Biochemist: The target is threonine--tRNA ligase from Schistosoma, possibly a single domain: ASNHQCGLAVALNEKSLPPPPEFIKHREELWNKLKREYDGFVASQPRSPVQITLPDGTIVDGKAWETTPMEVAKNISKTLAEHAVIAKVNGELWDLLRPFEKNSSLEIYNFDHKDGRLFSV

The starting design is a 76-residue minibinder: MSREEVRREIRRMVEEKLLEISEGEAEELIDWLMEATRNMSSEEAMEFAIGFLKGFSILNNRVVSLNRYLGRSGLQ

Backbone model:
């Protein structure tokens, strides 16, 4: 699936389950507030060329405030895009749908129930 | 797997893969996942927990990442 939150949404709405911890709902509410503020800021930013460097040294051309790690992942492979849960951009944790702001290095991490290892391309 | 082993693996995932989660939040989440899966086989319980934690980690990572960005940049 292309939406990493499908399992979460289904579980939170399942009536046969006990009520989930309240902090999960508070996280959802905080995200909605932050996203609204951030999207407004992003919409006002100029697009300019950027270069994204992958772990193998490959350079991907993109646009600041437009190109996202998820778009890069999809162009690498469908499997990478489907398993990705977060990125690091210039060593900083970075949401997959948050656009690059400048020339950046990119690492994409997948979810693994044992190790949380970096996905290798 | 025993129920104790399932709990241990869920705790490992919560502690290793969720950013900035407090000890109290982690315990609440672990307790909830154990209760939600009480009538499942260990295989079903692990599949449920993995699917849930993957979805929650995406949400949680987004909150942590954006909150750090907005705090650093002066955005509200």
């Amino acid at each position: 699936a292309s939406n990493h939150q499908c399992g979460l949404a289904v579980a939170l709405n399942e009536k046969s389950l006990p009520p989930p911890p309240e902090f999960i709902k508070h996280r959802e509410e905080l995200w909605n507030k932050l996203k609204r503020e951030y999207d407004g800021f992003v919409a006002s930013q100029p697009r300019s060329p950027v270069q994204i460097t992958l772990p193998d040294g490959t350079i991907v051309d993109g646009k600041a405030w437009e190109t996202t790690p998820m778009e890069v992942a999809k162009n690498i492979s469908k499997t990478l895009a489907e398993h990705a849960v977060i990125a690091k951009v210039n060593g900083e944790l970075w949401d997959l749908l948050r656009p690059f702001e400048k020339n950046s290095s990119l690492e994409i991490y997948n979810f693994d129930h044992k190790d949380g290892r970096l996905f290798s391309v | 797997m025993s129920r104790e082993e399932v709990r241990r693996e869920i705790r490992r995932m919560v502690e290793e893969k969720l950013l900035e989660i407090s000890e109290g939040e982690a315990e609440e989440l672990i307790d909830w996942l154990m209760e939600a899966t009480r009538n499942m086989s260990s295989e079903e319980a692990m599949e449920f927990a993995i699917g849930f934690l993957k979805g929650f980690s995406i949400l949680n990572n987004r909150v942590v990442s954006l909150n750090r960005y907005l705090g650093r940049s002066g955005l509200q």

What is the site like?

Structural biologist: The binder's third helix lies against a largely hydrophobic target surface that includes L8, W31, Y38 and F111, with charged R27 and D95 alongside. Its second helix meets the target's proline-rich loop, P18 to P21. Every structure and change in binding here is predicted, not measured. Each mutant is compared with the reference, the best design so far.

Biochemist: Take I to T at binder position 58, in the third helix, against target V85. Does the mutant gain or lose predicted affinity?

Structural biologist: Neither, so the reference stays. Threonine touches target H4 instead, perhaps an even trade.

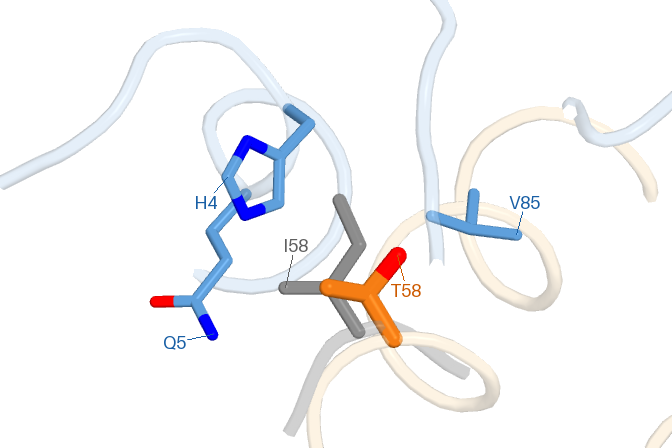
I to T at position 58 near target H4, Q5 and V85, with the old side chain gray, the new one orange and target residues blue. In every panel, a dashed line is a polar contact in that particular model; the text follows the consensus of the predictions, so the two can differ.

Biochemist: Binder Y69, in the same helix, contacts target Y38, F41 and R98 and hydrogen-bonds to E101. How does Y to F at position 69 affect binding strength?

Structural biologist: Predicted strength increases, making this the reference. The ring loses E101, keeps its other partners and adds target W65. This aromatic patch probably suits a nonpolar ring, though binder K54 and N61 also gain hydrogen bonds to the target's backbone.

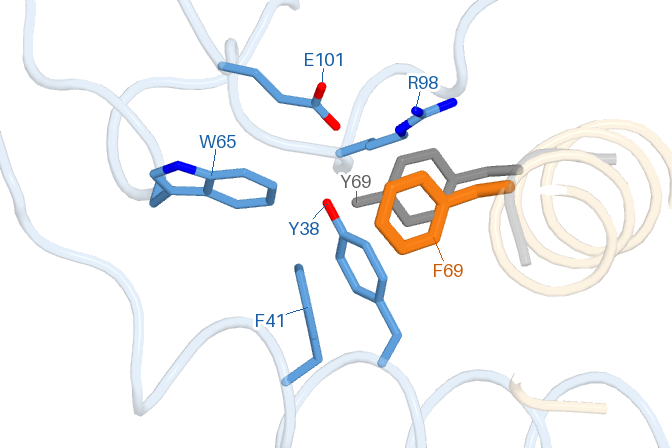
Y to F at position 69, with target Y38, F41, W65, R98 and E101.

Biochemist: Binder L59, mid-helix, nestles among target L8, R27, E28 and W31. Would L to M at position 59 compromise the hold?

Structural biologist: Yes, in the prediction. Methionine loses W31, suggesting that an unbranched chain fills this hollow less well.

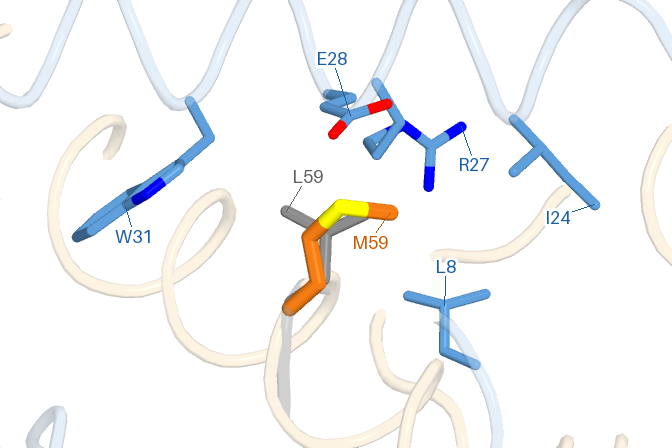
L to M at position 59, with target L8, I24, R27, E28 and W31.

Biochemist: One turn along, binder R62 touches target W31 and L97 and forms a salt bridge with D95. Is R to P at position 62 an improvement or a regression?

Structural biologist: A large predicted regression. Proline still meets W31 and D95, but the salt bridge and L97 contact disappear. Lacking a backbone NH, it probably disturbs the helix too.

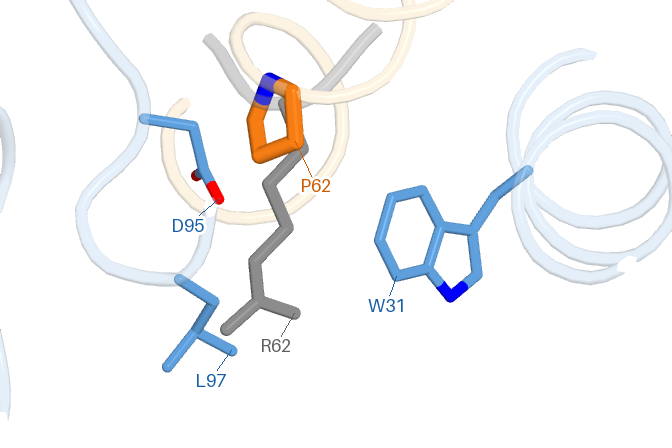
R to P at position 62, with target W31, D95 and L97.

Biochemist: Binder L53, earlier in that helix, rests on target F111. Does binding get worse or better with L to H at position 53?

Structural biologist: Worse, the prediction says. Histidine still touches F111 but, being more polar, may suit it less. Binder K17 also loses F111.

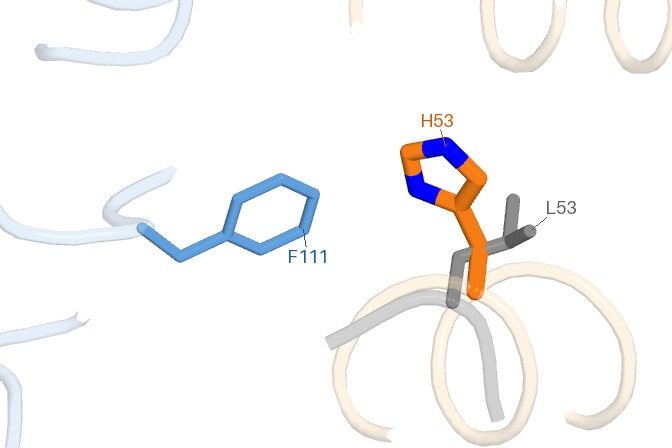
L to H at position 53, with target F111.

Biochemist: Rate L to H at position 59, the leucine among target L8, R27, E28 and W31: positive, negative or null?

Structural biologist: Strongly negative for predicted affinity. Histidine keeps W31 but loses E28, and binder I50 and L53 come off target F111. A rigid polar ring probably fits poorly enough to shift the helix.

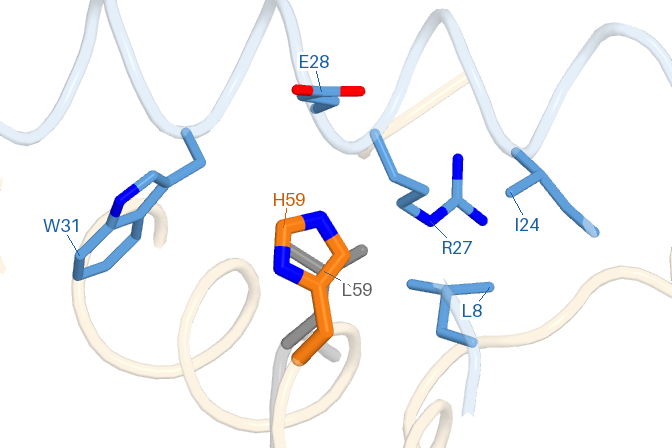
L to H at position 59, with target L8, I24, R27, E28 and W31.

Biochemist: Does R to M at position 62, replacing the partner of target D95, gain or lose affinity?

Structural biologist: It is predicted to lose. Methionine keeps contact with target W31, D95 and L97 but cannot form the salt bridge, which points to the charge mattering.

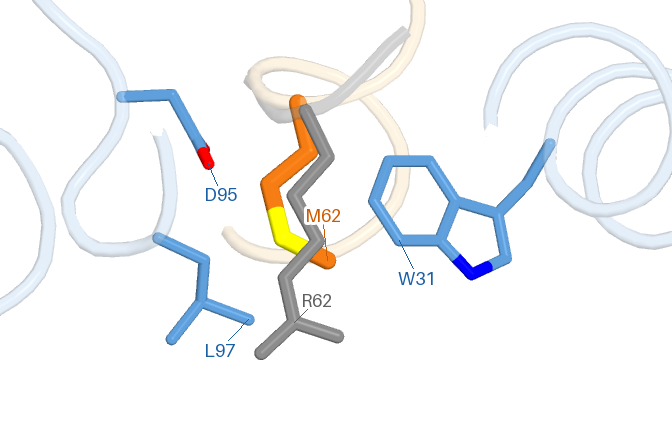
R to M at position 62, with target W31, D95 and L97.

Biochemist: Binder G51, in the third helix, only grazes target G7 and L8. What is the impact of G to A at position 51?

Structural biologist: Computed binding weakens. Alanine's own contacts stay marginal and don't explain it. Nearby binder K54 loses target E82, H83 and V85, so the methyl may nudge the helix.

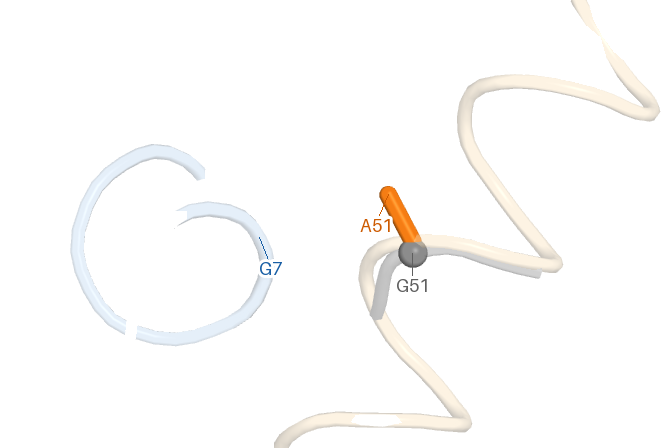
G to A at position 51, with target G7.

Biochemist: Binder L70, at that helix's end, touches target L34. Would L to F at position 70 loosen the hold?

Structural biologist: No, the predicted hold tightens, and this mutant becomes the reference. Phenylalanine keeps L34 and reaches E37 and Y38, probably benefiting from covering more of the target helix. Binder R72 also gains a salt bridge with target E37.

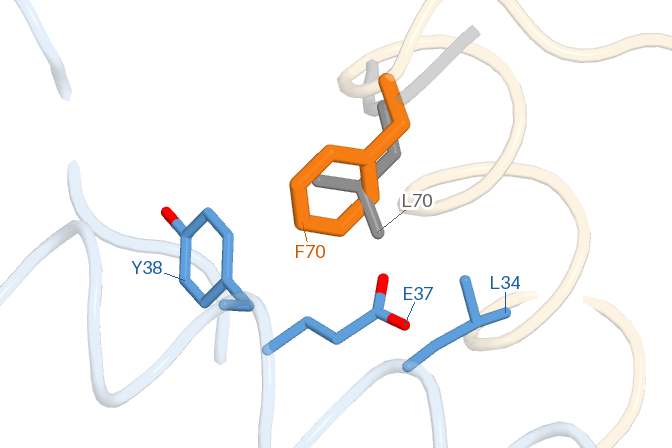
L to F at position 70, with target L34, E37 and Y38.

Biochemist: Binder R62 still lies on target W31 and pairs with D95. Is R to Y at position 62 a step forward or back?

Structural biologist: Back, as modelled. Tyrosine touches W31 and D95 and adds target K35, but that apparently cannot replace the salt bridge.

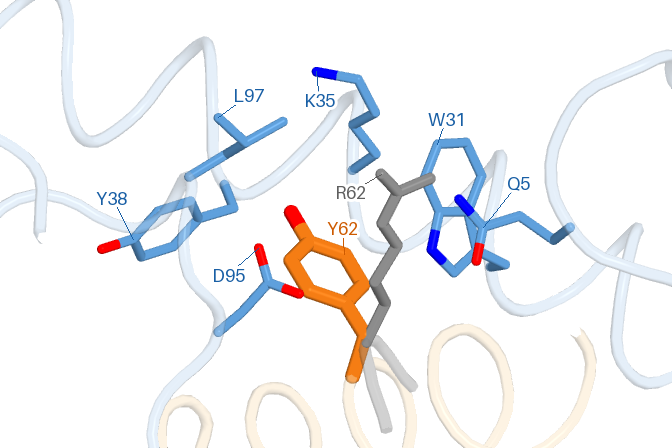
R to Y at position 62, with target Q5, W31, K35, Y38, D95 and L97.

Biochemist: In the second helix, binder E28 touches target P21. Can you tell me whether binding weakens or strengthens with E to Y at position 28?

Structural biologist: Neither, by prediction. Tyrosine adds target F23 while binder L29 loses it, so the changes may cancel.

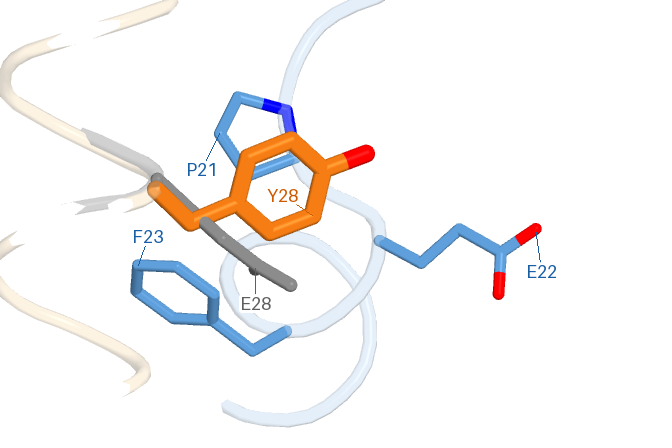
E to Y at position 28, with target P21, E22 and F23.

Biochemist: In the first helix, binder M13 lies against target F111 and H113. How would you rate M to Y at position 13?

Structural biologist: Negative for predicted affinity. Tyrosine has the same partners, so the contacts leave this unexplained.

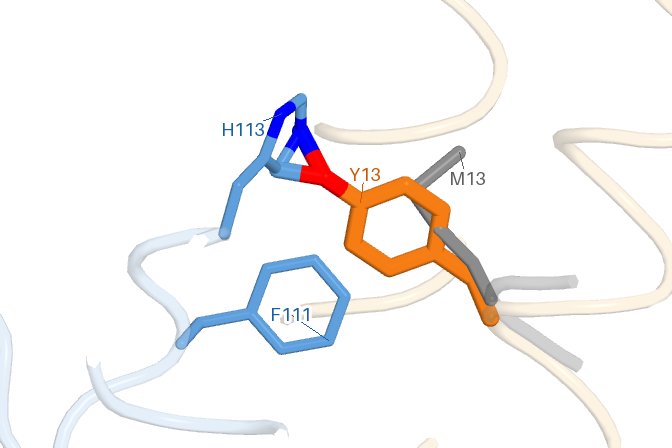
M to Y at position 13, with target F111 and H113.

Biochemist: Binder L75, in the tail, touches target R27, and its backbone hydrogen-bonds to H26. Is affinity gained or lost with L to M at position 75?

Structural biologist: Predicted affinity is conserved. Methionine keeps R27 without the hydrogen bond, which may contribute little in a flexible tail.

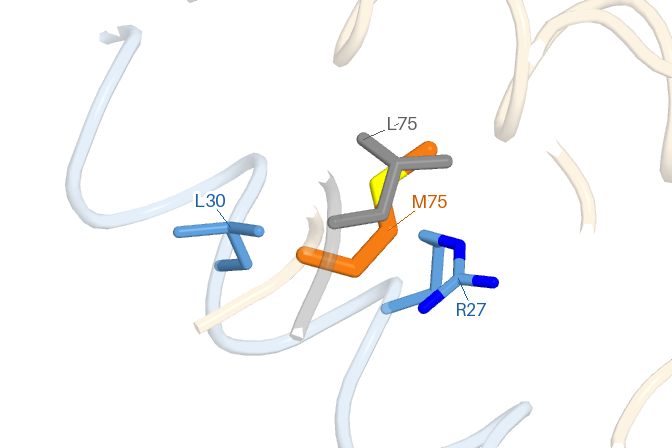
L to M at position 75, with target R27 and L30.

Biochemist: Binder L19, in the loop after the first helix, contacts target L93. What does L to I at position 19 do to binding strength?

Structural biologist: It is essentially unaffected in the model. Isoleucine also meets L93, so either branching pattern seems to serve.

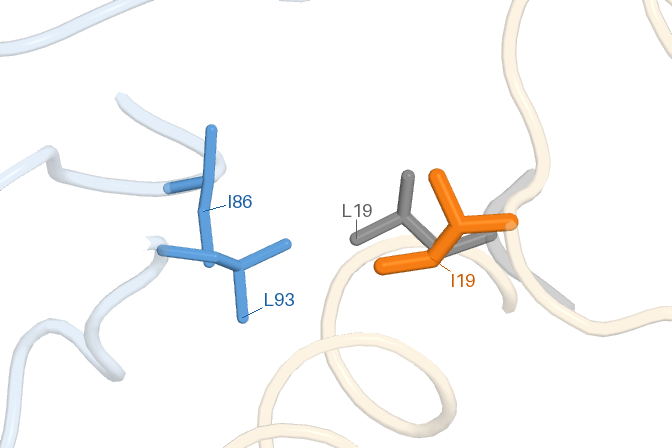
L to I at position 19, with target I86 and L93.

Biochemist: Binder F69 sits among target Y38, F41, W65 and R98. Would F to I at position 69 compromise the hold?

Structural biologist: Yes, it is expected to. Isoleucine keeps only R98, probably being too short to reach the aromatic residues.

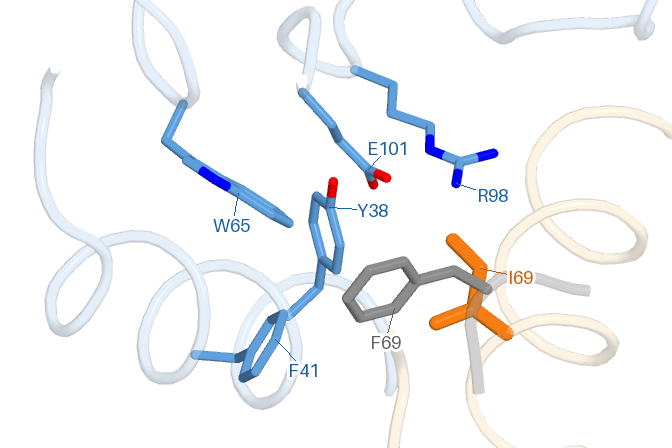
F to I at position 69, with target Y38, F41, W65, R98 and E101.

Biochemist: Binder A36, in the second helix, just brushes target L17 and P18. Is A to P at position 36 an improvement or a regression?

Structural biologist: Neither; it is predicted to perform on par. Proline settles against L17 while binder W32 and E35 lose target P18, possibly offsetting the gain.

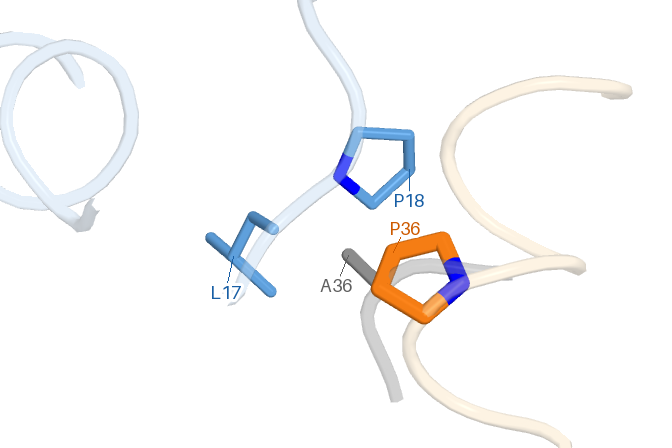
A to P at position 36, with target L17 and P18.

Biochemist: Does binding get worse or better with L to I at position 59, the leucine contacting target L8, R27, E28 and W31?

Structural biologist: Worse, as computed. Isoleucine loses L8 and W31. It is just as hydrophobic but branches nearer the backbone, so shape is the likely problem.

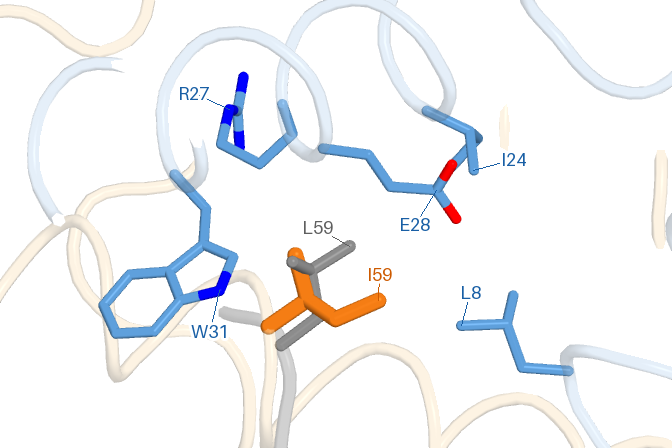
L to I at position 59, with target L8, I24, R27, E28 and W31.

Biochemist: Which design is best overall?

Structural biologist: The one carrying only Y to F at position 69 and L to F at position 70. It is predicted to bind far better than the start, with a confidently modelled interface: MSREEVRREIRRMVEEKLLEISEGEAEELIDWLMEATRNMSSEEAMEFAIGFLKGFSILNNRVVSLNRFFGRSGLQ

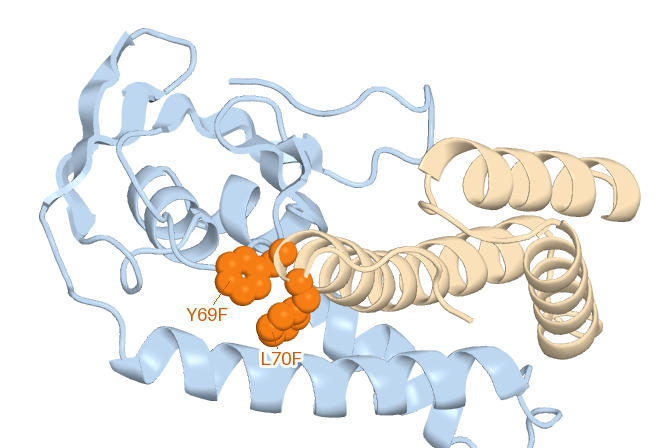
The final complex, with the target pale blue, the binder pale orange and the side chains that differ from the start as orange spheres.

Biochemist: So what does this target want from a binder?

Structural biologist: The predictions favor a third helix with phenylalanine at 69 against target Y38, F41 and W65, and another at 70 across L34, E37 and Y38. They favor leucine at 59 between target L8 and W31, arginine at 62 to pair with D95, and glycine at 51. Against target F111, they prefer leucine to histidine at 53 and methionine to tyrosine at 13.

Binder W32, on the proline-rich loop, and F52 and F56, around target I24, also carry the modelled interface but are untested. Positions 19, 28, 36, 58 and 75 each tolerate the one substitution tried. The predictions argue against shortening the side chain at 69, reshaping 59 or removing the charge at 62, and most strongly against histidine at 59 and proline at 62.